# Minibinder substitutions against a Rhodanobacter response regulator

Target, a Rhodanobacter response regulator (possibly a single domain): MACQLHPPERNPSMNSSNTPESKMRTLPSLRILLCEDEQLIRMLLADTLSHKGHHVLEASSTKAALQHDLDSVDVLITDIGLPDGSGVDLAHAVRIRRPNLPVIYATGRADHGLTLDAHSAAVIKPYGAEKLFEAIERVTSLAPSA

Starting binder: DRRRRRLARRIRRLLYQQMRRFLERARRSERRRDEFMRKLRRNALFIRFFFGADALRHGGPHDPDDAHEIRRFFEFFFRMFRRFRRFIRRRR

Predicted starting complex, target first:
């Protein structure tokens, strides 16, 4: 199905220079810090995100996640339950260095009790790839707002 | 799709490695067996759901090869695990 519905006024045939740009609404390539302790799931997610053109920095624990260059990260995707701590605590630690870094929490509980802000979202496991991509787009503020 | 087949083969290889390590390290611990089975079921559910969300873009339930192969793979592992439980029980 068409996931992008374009209104007719977005068809600028009378301005030929605008046509290629209006059809190439591609998300920018993001550097994604992915913190997931289950090796099989981590591999699946990293492959899927890389196929979408993103660069994935993998981590299997909160300690490993914090060893990456956080200044280069565009979004954190983290499980809530990690072997060495909470993904919530990880997000807080990352945000000491990057105060508004987008965060996506993966949780198995719909009533998760997370405090979300404009730069964070939750996806409920099990989730589809589409839900993950929607969350990424929402928290990275890539929509034209200014 | 060649990428999806490569991914399915990588998932299969990883599952074989996980099962082999578990079988080599199997002990009398029922708790470890239950934990491994819960993990395996959770991962299988996640994989099926994750690929199922893409099914509509690939023609729905008629895009079967990777999802069916992965599902058959999990069914094989669950069957092996049931045999393993019987084996352990008899050695007691």
């Amino acid at each position: 199905m068409a996931c992008q519905l374009h209104p007719p006024e977005r068809n600028p045939s009378m301005n030929s220079s605008n046509t290629p740009e209006s059809k190439m609404r591609t998300l920018p390539s993001l550097r994604i810090l992915l913190c997931e302790d289950e090796q099989l799931i981590r591999m699946l997610l990293a492959d899927t995100l890389s196929h979408k053109g993103h660069h994935v920095l993998e981590a299997s624990s909160t300690k490993a996640a914090l060893q990456h260059d956080l200044d280069s990260v565009d979004v954190l995707i983290t499980d809530i339950g990690l072997p060495d701590g909470s993904g919530v605590d990880l997000a807080h630690a990352v945000r000491i260095r990057r105060p508004n870094l987008p965060v996506i929490y993966a949780t198995g509980r719909a009533d998760h009790g997370l405090t979300l802000d404009a730069h964070s979202a939750a996806v409920i496991k099990p989730y589809g790839a589409e839900k993950l991509f929607e969350a990424i787009e929402r928290v990275t503020s890539l929509a034209p707002s200014a | 799709d060649r990428r999806r087949r490569r991914l399915a083969r990588r998932i299969r290889r990883l599952l074989y490695q996980q099962m082999r390590r578990f079988l080599e390290r199997a002990r009398r611990s029922e708790r470890r067996r239950d934990e491994f089975m819960r993990k395996l079921r959770r991962n299988a559910l996640f994989i099926r759901f994750f690929f199922g969300a893409d099914a509509l873009r690939h023609g729905g339930p008629h895009d079967p090869d990777d999802a069916h192969e992965i599902r058959r793979f999990f069914e094989f592992f669950f069957r092996m695990f049931r045999r393993f439980r019987r084996f352990i029980r008899r050695r007691r």

All structures and binding outcomes here are computed predictions, with no affinity measurements behind them.

## Helices 1 and 2 around target L40 and D47

The first mutant was R3I+I47W+D54H. In the starting binder, the initial baseline, R3 formed a salt bridge with target D47 and a hydrogen bond with H51, I47 lay against target L40, and D54 grazed target A129. The mutant ranked far worse and could not be placed reliably on the target. Tryptophan may have been too bulky beside L40, though the other substitutions could also have contributed.

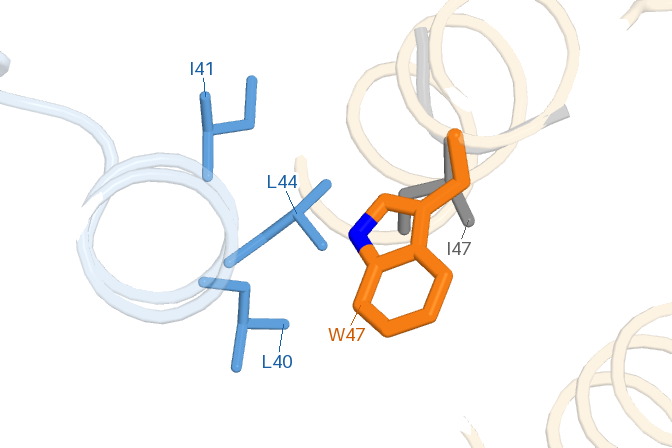
I47W near target L40, I41 and L44, with the old side chain in gray, the new one in orange and target residues in blue. Each close-up shows one of several predicted models, with close polar atoms joined by dashes; only those that persist from model to model count as bonds in the text.

R10W+L15V+L45Y changed R10, which lay along target M43 and paired with D47; L15, which touched target L40; and L45, which had no stable contact. The predicted effect was strongly negative, with no dependable pose. Tryptophan cannot supply arginine's charge, and β-branched valine is less suited to a helix than leucine, so either may have mattered.

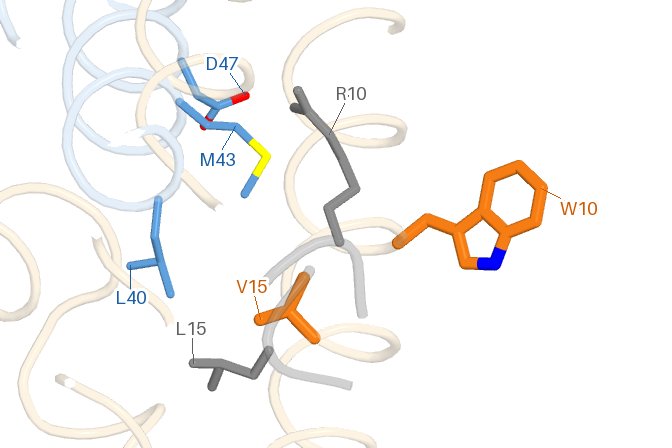
R10W+L15V overlaid on the baseline pose, with target L40, M43 and D47.

R10Q+L15I+K39G revisited positions 10 and 15 and replaced K39, the helix 2 lysine paired with target E38. It was predicted to bind much worse, and its placement was uncertain. Giving up positive charges opposite target D47 and E38 was a plausible cause, and glycine may also have loosened the helix.

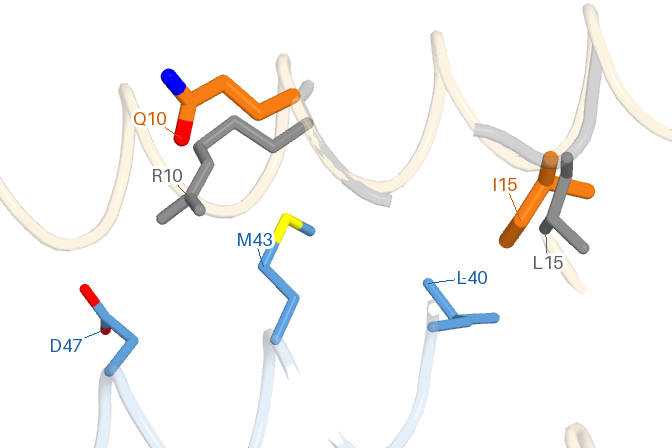
R10Q+L15I beside target L40, M43 and D47.

## Helix 2 and the target's P126–G128 loop

In R10I+N43E+F49W, the R10 substitution came with changes to N43, which hydrogen-bonded to target E38 and touched I41, and F49, which rested on target P126, Y127 and G128. This mutant ranked worse and gave no trustworthy complex. Glutamate at 43 would have faced another acid, one possible liability alongside the missing arginine and the larger ring.

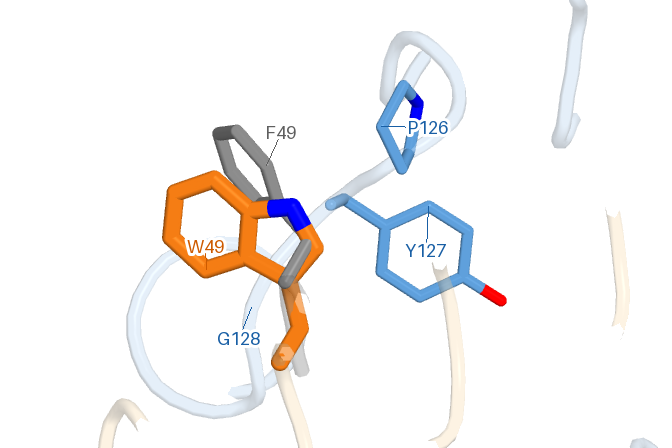
F49W at target P126, Y127 and G128.

K39I+F46L+F49L replaced the lysine at target E38 and two phenylalanines. F49 covered the target loop, while F46 spanned target I41, L44, L45, P126 and Y127. Predicted binding was far worse, with no clear docking position. Leucine is hydrophobic but lacks a broad, flat face, so it may have covered this surface poorly. The lost charge was another candidate.

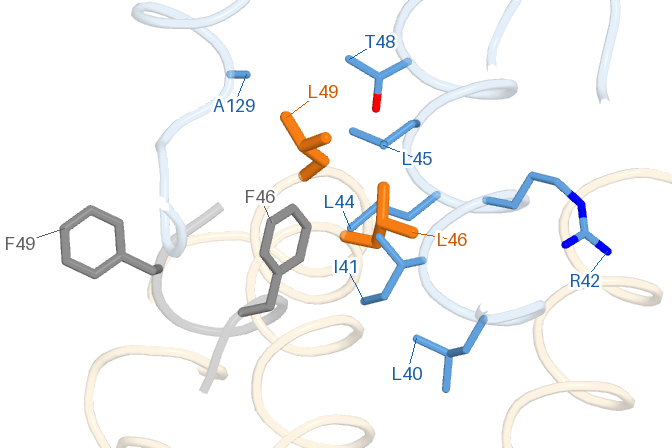
F46L+F49L superimposed on the baseline pose, with target L40, I41, R42, L44, L45, T48 and A129.

L7R+I11T+R57I altered L7, which leaned on target D47; I11, which met target L40 and M43; and R57, which only brushed target E130. The mutant ranked far worse and had no reliable pose. Making positions 7 and 11 more polar probably weakened the hydrophobic face of helix 1, even with an acid nearby for the arginine.

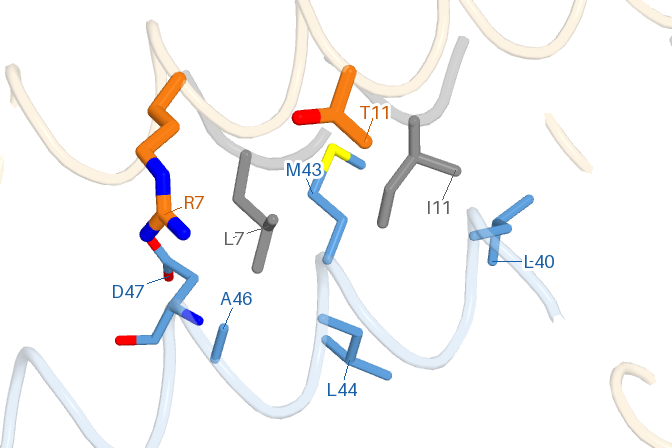
L7R+I11T overlaid on the baseline pose, with target L40, M43, L44, A46 and D47.

Q18S+F46E+F49I shortened Q18, a marginal neighbor of target E38, and again replaced both rings at the target loop. The predicted effect was negative, and the binding mode was unresolved. Glutamate at 46 seemed the likeliest problem, since burying a charge against target I41, L44 and L45 would be costly.

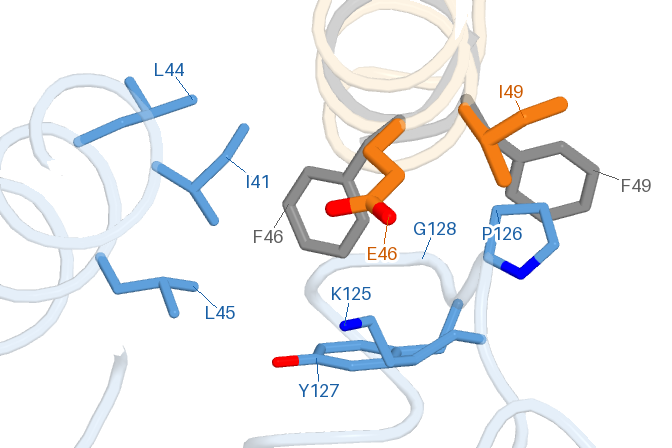
F46E+F49I with target I41, L44, L45, K125, P126, Y127 and G128.

K39S+F49L+R57K left F46 intact while changing the partners of target E38, the target loop and, marginally, target E130. It was predicted to bind far worse, without a credible pose. Because R57K was conservative, suspicion fell on K39S and F49L, whose effects could not be separated.

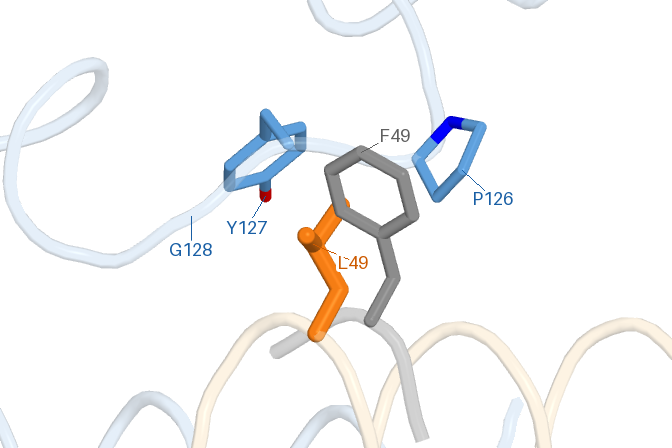
F49L beside target P126, Y127 and G128.

I47V+F50N+D54E trimmed I47 at target L40, lengthened D54 near target A129, and replaced F50, which nestled among target L44, L45, T48 and Y127–A129. The ranking was much worse, and no convincing complex emerged. A small polar asparagine probably could not fill the largely nonpolar site between the target's helix and loop.

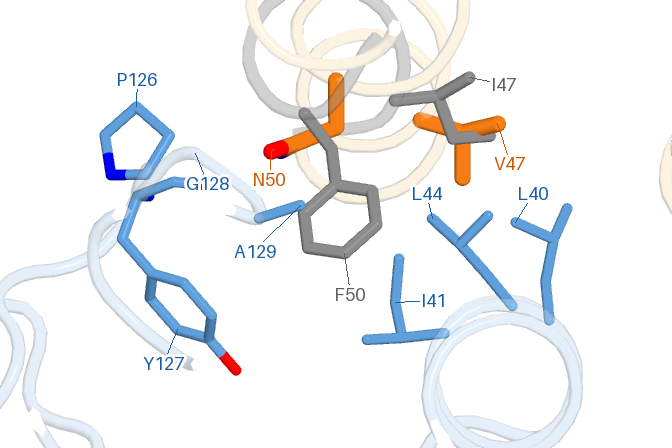
F50N+I47V laid over the baseline pose, with target L40, I41, L44, P126, Y127, G128 and A129.

## The flanks of the target helix, E38 to H51

R3F+R42Y+N43Q replaced R3, the polar partner of target D47 and H51; R42, which had no lasting contact; and N43, which sat at target E38 and I41. This mutant ranked far better and became the baseline. F3 lay across target D47, T48 and H51, Y42 reached I41, and Q43 touched L40, while binder A53 left target G128. The added ring packing may have outweighed the lost polar bonds, but no substitution was tested alone.

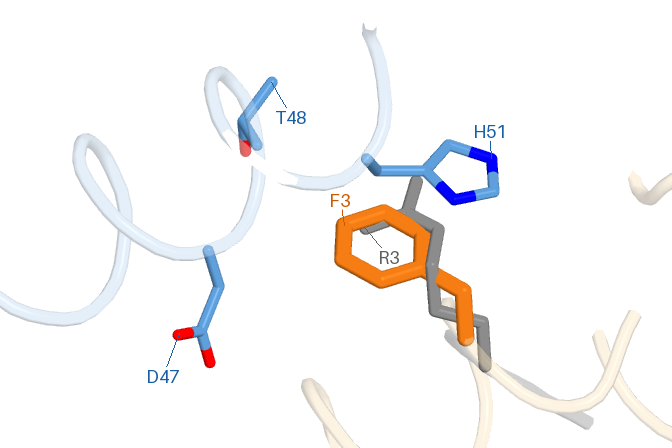
R3F against target D47, T48 and H51.

F51L+R57E+G60L changed F51, which touched target L44, and two residues that had no stable target contact in the new baseline. The predicted effect was about neutral, so the baseline was kept. None of the new side chains engaged the target consistently, suggesting that the F51 contact was dispensable.

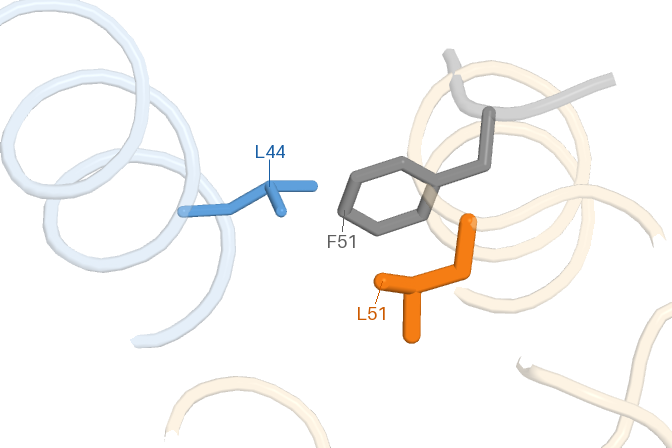
F51L near target L44.

R10H+I11G+K39D affected R10 at target M43 and D47, I11 at target L40, and K39, by then only faintly touching target E38. The mutant was predicted to bind far worse and could not be docked with confidence. Each substitution had a plausible cost: histidine is mostly uncharged, glycine removes packing and destabilizes helices, and aspartate could repel E38.

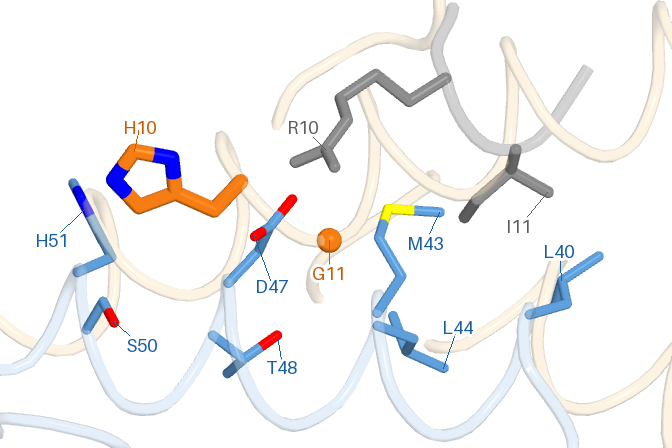
R10H+I11G overlaid on the baseline pose, with target L40, M43, L44, D47, T48, S50 and H51.

Q43E+F46V+F50I changed Q43 at target L40 and the two rings that shared target L44 and L45. The F50 backbone also hydrogen-bonded to that of target A129. The predicted effect was strongly negative, leaving the pose undetermined. Smaller, β-branched side chains probably underfilled the hydrophobic center, and an acid again stood near target E38.

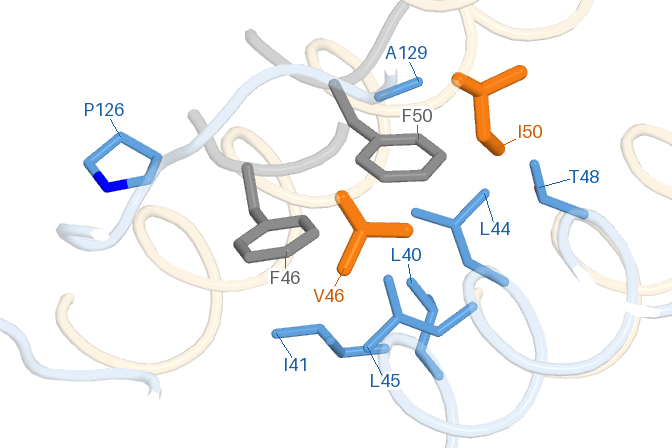
F50I+F46V superimposed on the baseline pose, with target L40, I41, L44, L45, T48, P126 and A129.

L15A+Q18M+R57E replaced L15, which rested on target L40; Q18, which just reached the same residue; and R57, which had no steady partner. It ranked better and was adopted as the baseline.

A15 still touched target L40, and M18 covered both Q39 and L40. Binder Q43 gained hydrogen bonds to the backbone of those residues, and I11 reached target L44, while binder L45 lost target P126 and F46 lost target L45. Helix-friendly alanine and flexible methionine may together have fitted L40 more closely. E57 was a less likely source of the gain, since it lay against the like-charged target E130 and had appeared in a neutral mutant.

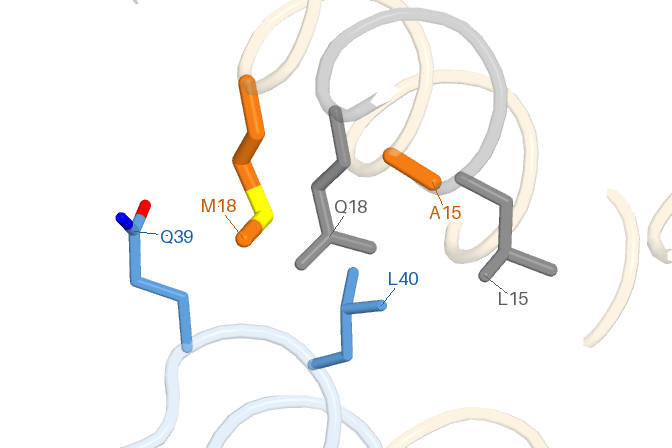
Q18M+L15A at target Q39 and L40.

## The periphery and the central contacts

D54Y+H62D+F73L involved helix 2, the following loop and helix 3, at positions with no stable target contact. The predicted effect was positive, and all three substitutions were carried forward. The new residues made no steady contact either. Elsewhere, binder K39 gained a salt bridge with target D37, Y42 met target E38, and I11 lost target L40. A subtle repositioning was possible, but the contacts did not explain how these substitutions helped.

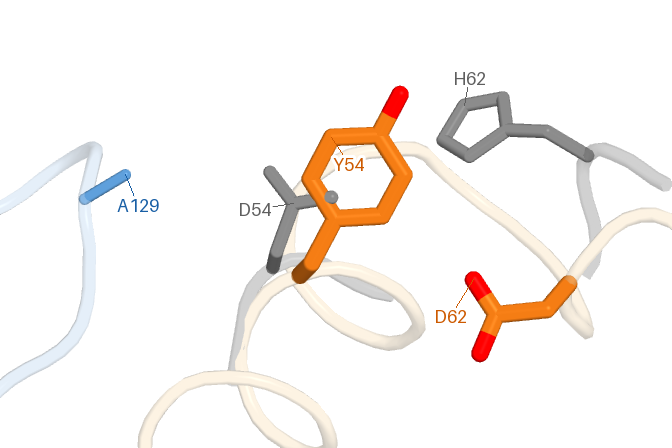
D54Y+H62D, shown with target A129.

L14A+K39R+R89G changed L14, which covered target Q39, L40 and M43; K39, which paired with target D37 and E38; and R89, which made no regular contact. Predicted binding was essentially unchanged, and the baseline stayed. A14 kept only target M43, while binder I11 regained target L40, perhaps compensating. R39 preserved the salt bridges, suggesting that either basic residue could serve.

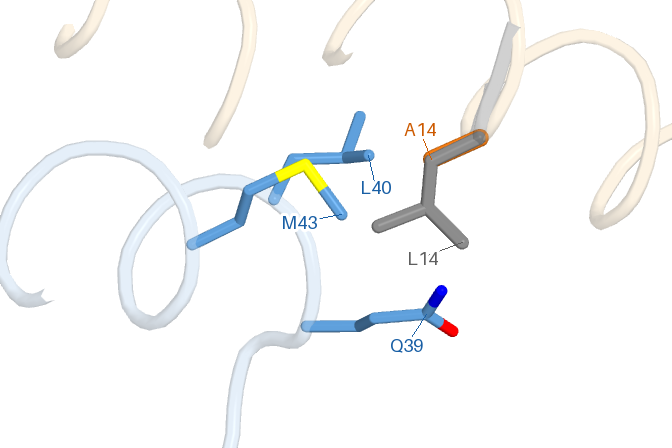
L14A beside target Q39, L40 and M43.

F3H+I47K+F50V replaced F3 at target D47, T48 and H51; I47 at target L40; and F50 between the target's helix and loop. The mutant ranked far worse, with no well-defined pose. Lysine brought charge to a nonpolar contact, valine offered much less surface than phenylalanine, and histidine made position 3 more polar. Any of these could have contributed.

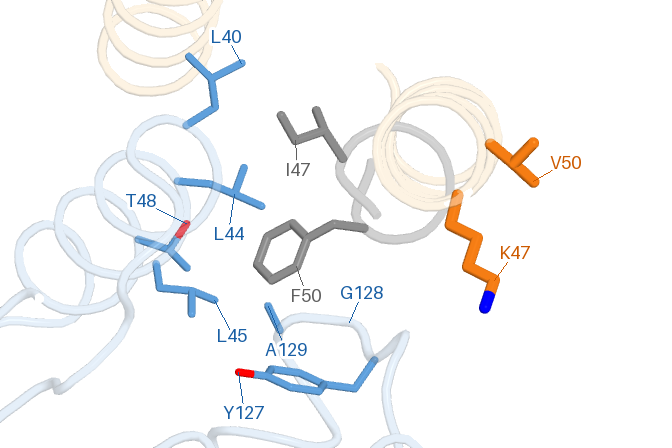
F50V+I47K laid over the baseline pose, with target L40, L44, L45, T48, Y127, G128 and A129.

Q43W+F49E+H58N changed Q43, which hydrogen-bonded to target E38 and the backbone of Q39 and L40; F49, which lay on target P126 and Y127; and H58, which had no consistent contact. It was predicted to bind much worse and was not kept.

The binder shifted on the target. W43 retained a hydrogen bond to target E38 and packing on L40 and I41, but lost the backbone bonds, while E49 stayed against P126 and Y127. Binder A15 and M18 lost their target contacts, although I11 gained target L40 and F50 gained Y127. The bulky tryptophan may have pushed helix 1 away, and glutamate was probably a poor substitute for the ring on the loop.

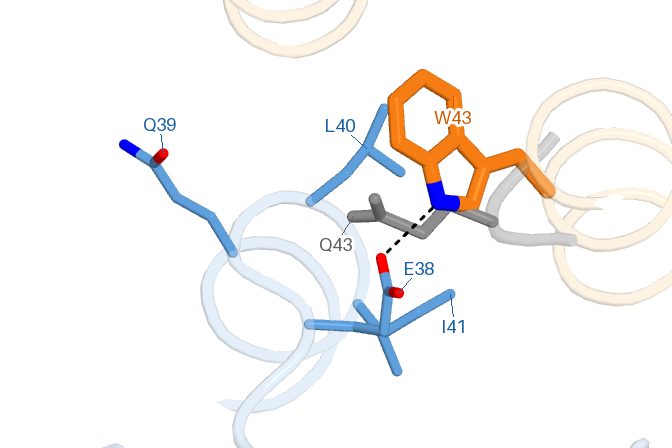
Q43W with target E38, Q39, L40 and I41.

## What the target favored

The best design combined R3F+R42Y+N43Q, L15A+Q18M+R57E and D54Y+H62D+F73L. It ranked far better than the start and had a confidently predicted interface.

Final binder: DRFRRRLARRIRRLAYQMMRRFLERARRSERRRDEFMRKLRYQALFIRFFFGAYALEHGGPDDPDDAHEIRRLFEFFFRMFRRFRRFIRRRR

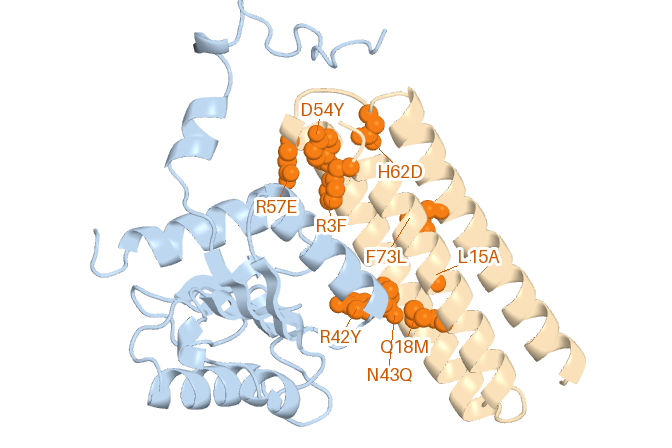
The final complex, with the target in pale blue, the binder in pale orange and side chains that differ from the start as orange spheres.

The predictions favored an aromatic center on binder helix 2, with F46 and F50 between the target's L44/L45 surface and its loop, and F49 on target P126 and Y127. Binder L7, I11 and I47 added nonpolar packing at target L44 and L40. The A15/M18 pair also suited target L40, and F3 covered target D47, T48 and H51. Binder L14 and F51 appeared more tolerant of smaller side chains.

Around this center, the models favored positive charge at binder position 10, opposite target D47, and lysine or arginine at 39, opposite target D37 and E38. Glutamine at 43 supplied hydrogen bonds at the start of the target helix, with binder Y42 packing on target I41 and hydrogen-bonding to K125.

The predictions argued against replacing the central phenylalanines, removing the positive charges at 10 or 39, placing polar residues or glycine at 11, and putting glutamate at 43 or tryptophan at 43 or 47. Because every mutant combined several substitutions, these preferences were inferred from patterns across mutants.